# A nanobody and the lone tryptophan of a MarR-type protein

One tryptophan, the only one in the target sequence, sat on a helix in the middle of this binding site. The target was an HTH marR-type domain-containing protein from Novosphingobium, possibly just one domain of it, and the binder was a nanobody. All the structures and outcomes here came from computation, and none from experiment.

Target: MPRDDLTFRRRSEISDLAFTLLGGRVAARDFLLGPVPDHACTVLEIATGSSIGQAQITSMLWKIAARRVRRYQ

Starting nanobody, numbered sequentially along the chain: QVQLQESGGGLVQAGGSLRLSCAGSGRSISNMSVAWFRQAPGKEREFVSSINPNGSSKVYRDSVKGRFTIARDNAANAVYLQMNSLKPEDTAVYYCAARDKYTGEFYWGQGTQVTVSS

That tryptophan was W62. Around it stood the nanobody's S33 and A35 from CDR1, S50 from CDR2, R99 and F106 from CDR3, and framework residues F37 and F47. Each mutant was built on the best design so far, the incumbent, and compared with it. Substitutions always refer to the nanobody.

## A35M

We began with A35M, which was predicted to be severely damaging. The alanine's methyl group had rested against the target's W62, and with methionine the model found no convincing complex. The longer side chain probably had nowhere to go.

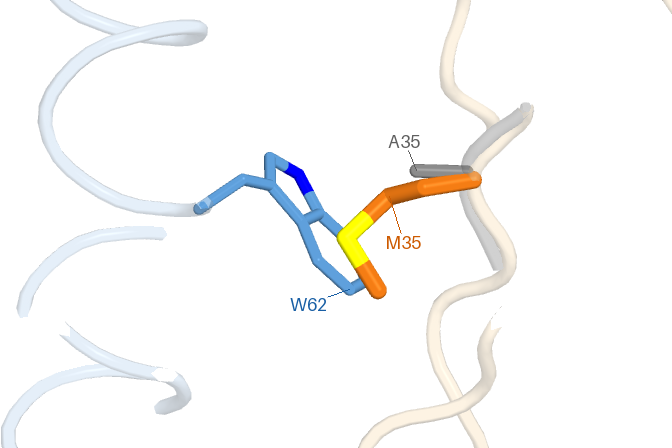
A35M laid onto the earlier design's pose beside W62, with the old side chain gray, the new one orange and the target residue blue. Each close-up shows one of several predicted models, with close polar atoms joined by dashes; only those that persist from model to model count as bonds in the text.

## F106L

With F106L, computed binding went down sharply. The phenylalanine had lain across the target's W62, A65, A66 and V69, whereas the leucine mutant could not be placed reliably. Leucine kept the hydrophobic character, so the ring's size or flatness may have mattered.

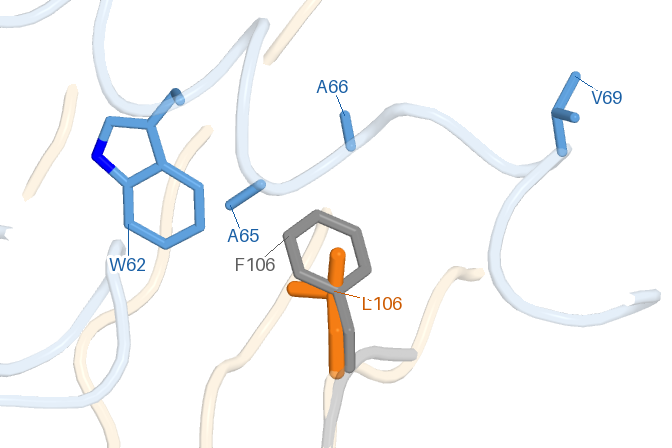
F106L with target residues W62, A65, A66 and V69.

## R99M/F106W

The pair R99M/F106W gave a far lower predicted affinity. R99 had hydrogen-bonded to the target backbone at T20 and L21, which methionine's side chain could not do, and tryptophan enlarged the ring at 106. No dependable pose emerged, and either substitution could have been responsible.

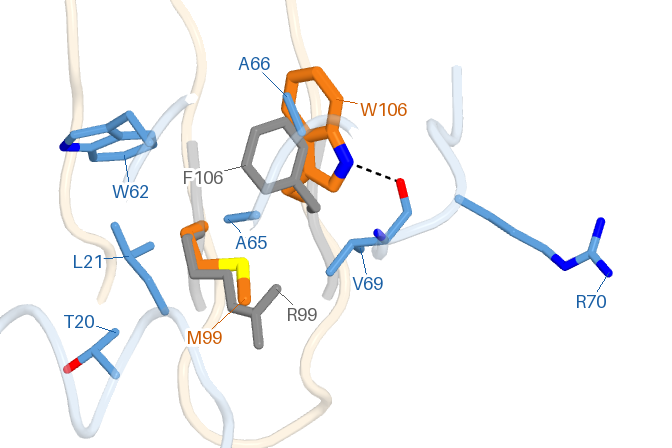
R99M/F106W with target residues including T20, L21, W62 and A66.

## V34F/K101R

V34F/K101R was predicted to be advantageous and became the incumbent. In CDR1, position 34 only grazed the target's W62 as either valine or phenylalanine. In CDR3, arginine lay against the target's T20 just as lysine had. The contacts therefore did not explain the gain or say which substitution supplied it.

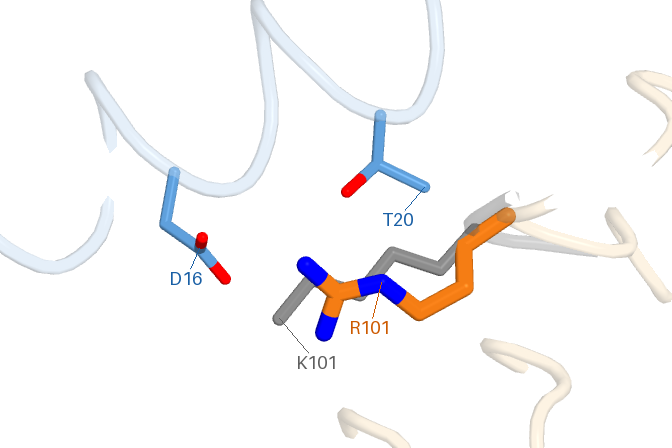
K101R with target residues D16 and T20.

## S50Y

S50Y was expected to reduce affinity greatly. The small serine had been tucked against the target's W62, and with tyrosine the model lost any trustworthy binding mode. A phenol ring was presumably too bulky for that space.

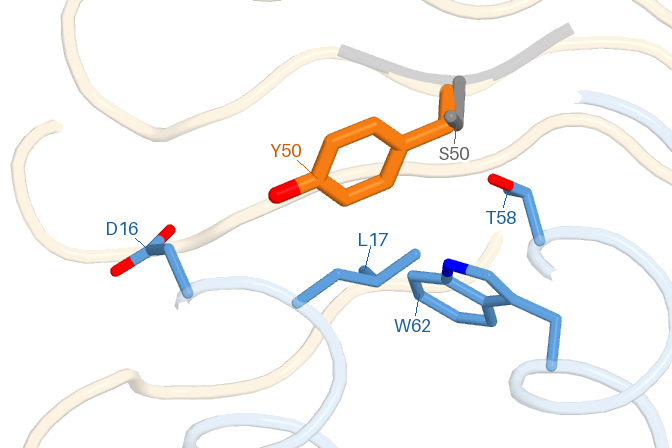
S50Y with target residues D16, L17, T58 and W62.

## A35Y/F106Y

For A35Y/F106Y, the modelled interaction got much weaker. Both original residues had touched the target's W62, and the mutant had no credible pose. Crowding at 35 would fit the methionine result, but the added hydroxyl at 106 could not be judged separately.

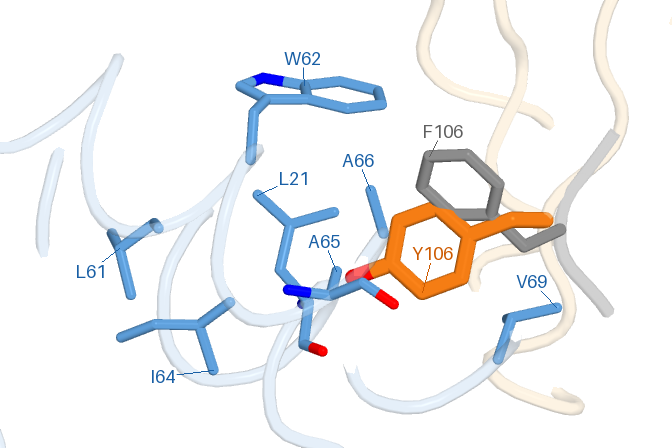
F106Y laid onto the earlier design's pose, with target residues including W62, A65, A66 and V69.

## S33V

Predicted affinity was higher with S33V, which joined F34 and R101 in the new incumbent. Serine had touched only W62 on the target, while valine also reached L17 and T20. The nanobody's R99 lost its own contact with W62. A compact, branched hydrocarbon apparently suited this largely nonpolar patch better than a hydroxyl did.

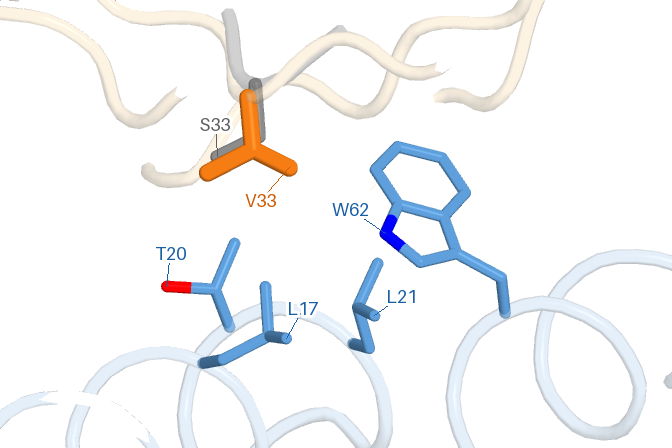
S33V with target residues L17, T20, L21 and W62.

## F106L in the V33 background

F106L, now made in this incumbent, was predicted to be highly damaging. This time we had a pose to inspect. Phenylalanine had covered the target's W62, A65 and A66, and leucine kept W62 and A66 but let go of A65. That suggested it covered the helix less well than a flat ring.

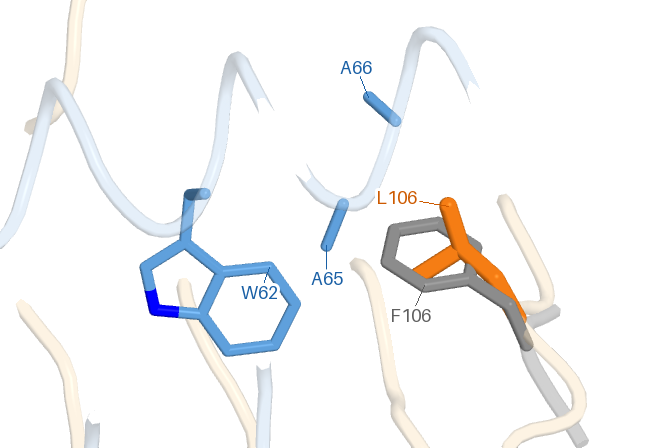
F106L with target residues W62, A65 and A66.

## F106S

Computed binding fell steeply with F106S. Serine gave up the target's W62, A65 and A66 and touched only V69. The nanobody's R99 gained packing and a backbone hydrogen bond at the target's T20, but these seemed poor compensation for so much lost nonpolar surface.

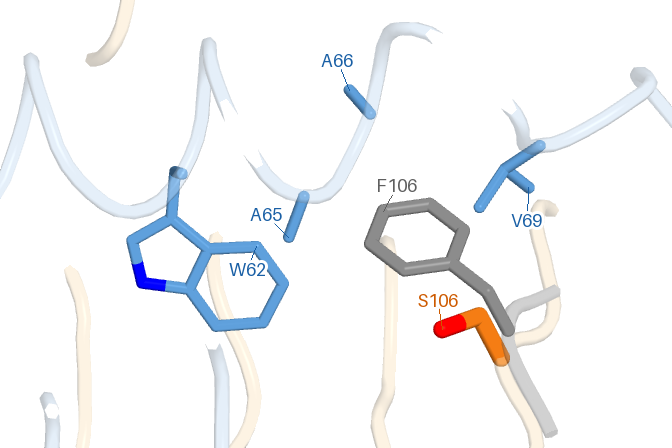
F106S with target residues W62, A65, A66 and V69.

## V33M/S56W

V33M/S56W made the modelled interaction far weaker. Methionine kept valine's contacts with the target's L17, T20 and W62 and added D16. In CDR2, S56 had only brushed the target's R9 and E13, while W56 made a backbone hydrogen bond to R9. The nanobody's R99 also regained W62, and its R101 formed a salt bridge with D16.

So the contacts looked richer and did not account for the loss. Either larger side chain might have carried a cost in strain or flexibility.

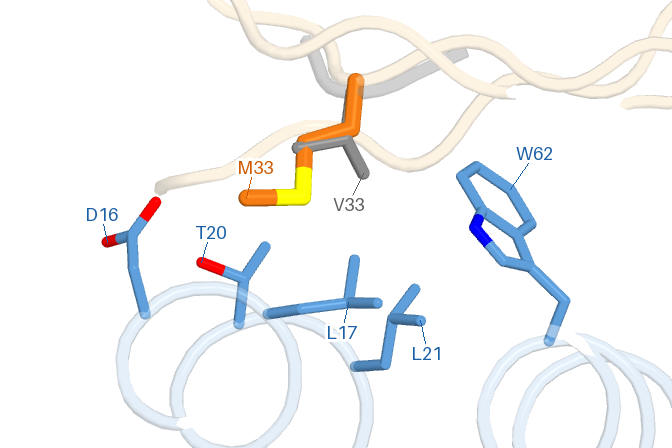
V33M with target residues D16, L17, T20, L21 and W62.

## F106W

On its own, F106W lowered predicted affinity, though less drastically than leucine or serine had. The indole kept the target's W62 and A65, reached L21 and V69, and lost A66. Elsewhere, the nanobody's framework D62 came off the target's I52. An aromatic ring seemed to preserve part of the fit, although this larger one may have shifted the binder.

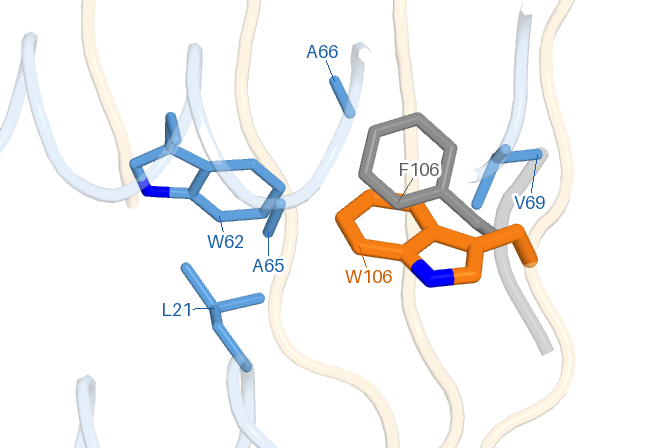
F106W with target residues L21, W62, A65, A66 and V69.

## R101Y

R101Y was expected to reduce affinity by a wide margin. Tyrosine kept arginine's contact with the target's T20 and added F19, so lost packing was not the explanation. Giving up a positive charge near the target's acidic D16 was one possible cause.

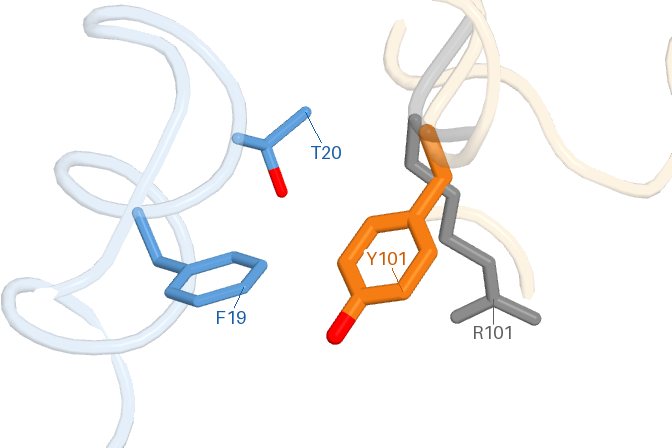
R101Y with target residues F19 and T20.

## F34V/S57D

Under F34V/S57D, computed binding dropped a long way. Position 34, back to valine, still only skimmed the target's W62. In CDR2, S57 had hydrogen-bonded to the target's E13, and aspartate replaced that bond with two negative charges close together. The nanobody's R99 did gain a hydrogen bond to the T20 backbone. Repulsion was a plausible cause of the drop, but the reversion at 34 could have contributed.

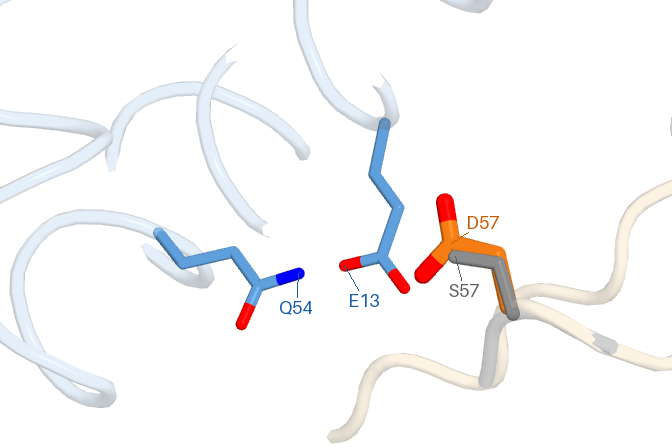
S57D with target residues E13 and Q54.

## A35L

Predicted affinity was much lower for A35L. Where alanine had fitted against the target's W62, leucine left the model unable to settle on a complex. As with methionine, hydrophobicity apparently could not make up for excess volume.

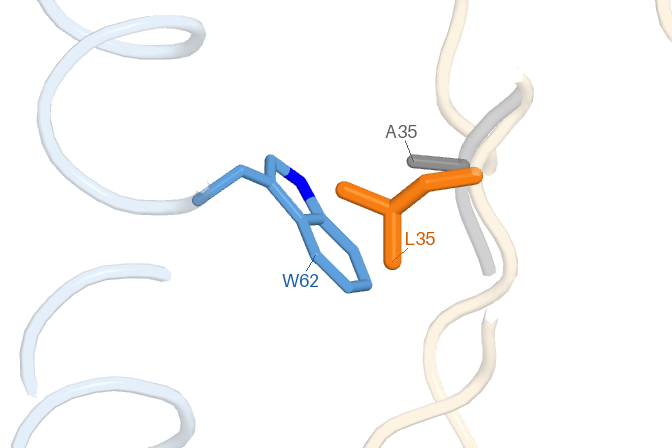
A35L laid onto the earlier design's pose beside the target's W62.

## P53L

The modelled interaction got stronger with P53L, and this mutant took over as incumbent. Neither proline nor leucine at this CDR2 position touched the target consistently. The differences appeared in CDR3, where R99 gained a hydrogen bond to the target's T20 backbone, and R101 packed against F19 and hydrogen-bonded to T20. Removing proline's backbone constraint may have let the loops settle differently.

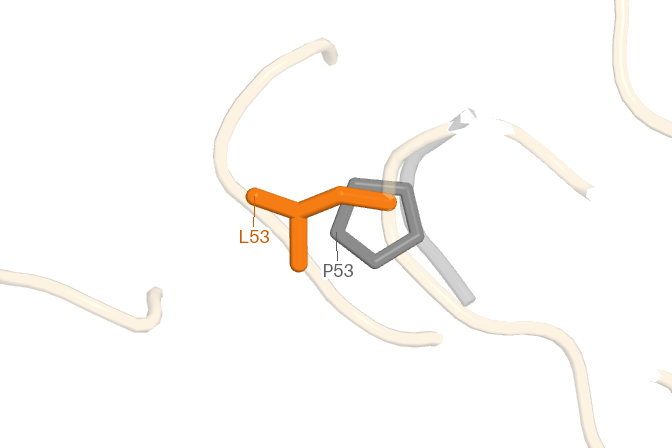
P53L, with no target residue close enough to be drawn.

## A35V

A35V was predicted to be damaging, though less so than the bigger replacements there. Valine still touched the target's W62, as alanine had, so the contacts showed no obvious fault. Taken with the other mutants at 35, it suggested that even two extra carbons were too many.

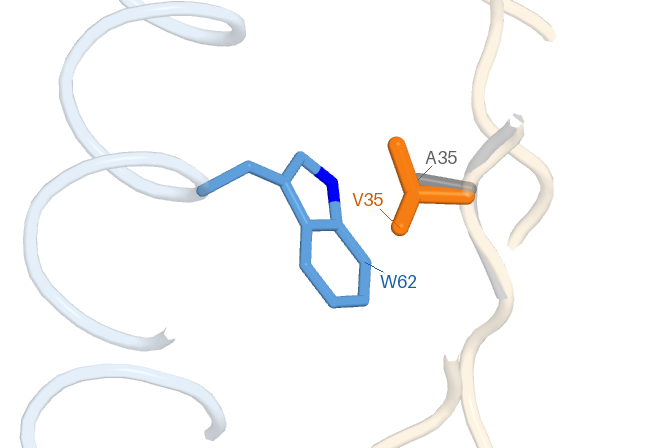
A35V with the target's W62.

## What the target asked for

The best design overall was the P53L mutant, carrying S33V/V34F/P53L/K101R. Its modelled interface was confident, and its predicted affinity was far higher than that of the starting nanobody.

Final nanobody: QVQLQESGGGLVQAGGSLRLSCAGSGRSISNMVFAWFRQAPGKEREFVSSINLNGSSKVYRDSVKGRFTIARDNAANAVYLQMNSLKPEDTAVYYCAARDRYTGEFYWGQGTQVTVSS

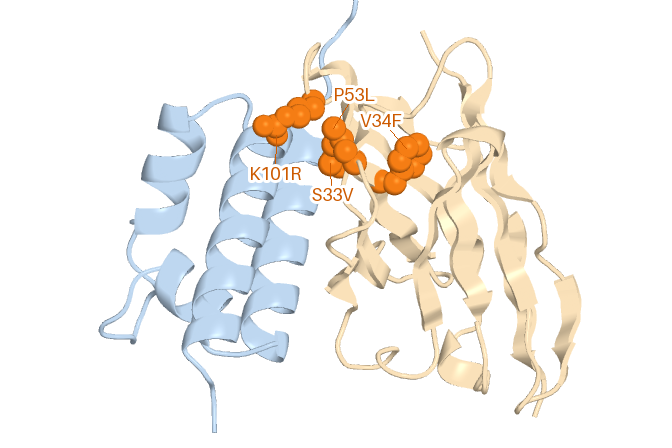
The whole final complex, target pale blue and binder pale orange, with side chains that differ from the start as orange spheres.

The predictions favored a close-fitting pocket for the target's W62, lined by the nanobody's V33, A35, F37, F47, S50, A97 and F106. They preferred a compact hydrophobic residue at 33, alanine at 35 and the small serine over tyrosine at 50. At 106, phenylalanine beat smaller and larger alternatives, spanning the target's W62, A65, A66 and V69. The nanobody's F47, V59 and W108 extended the packing along that helix, though they were never varied.

Around this core, the favored design used polar side chains: R99 against the target backbone at T20 and L21, R101 against F19 and T20, and a neutral hydrogen-bonding S57 facing E13. It also had leucine at 53, outside the direct interface. The support for F34, S57 and R99 was less certain, because they were changed only in pairs.

The models argued against added bulk at 35 or 50, losing the ring at 106, tyrosine at 101 and, more tentatively, an acid facing the target's E13. Extra contacts alone were no guarantee of higher predicted affinity; what seemed to count most was side chains of the appropriate size around the tryptophan.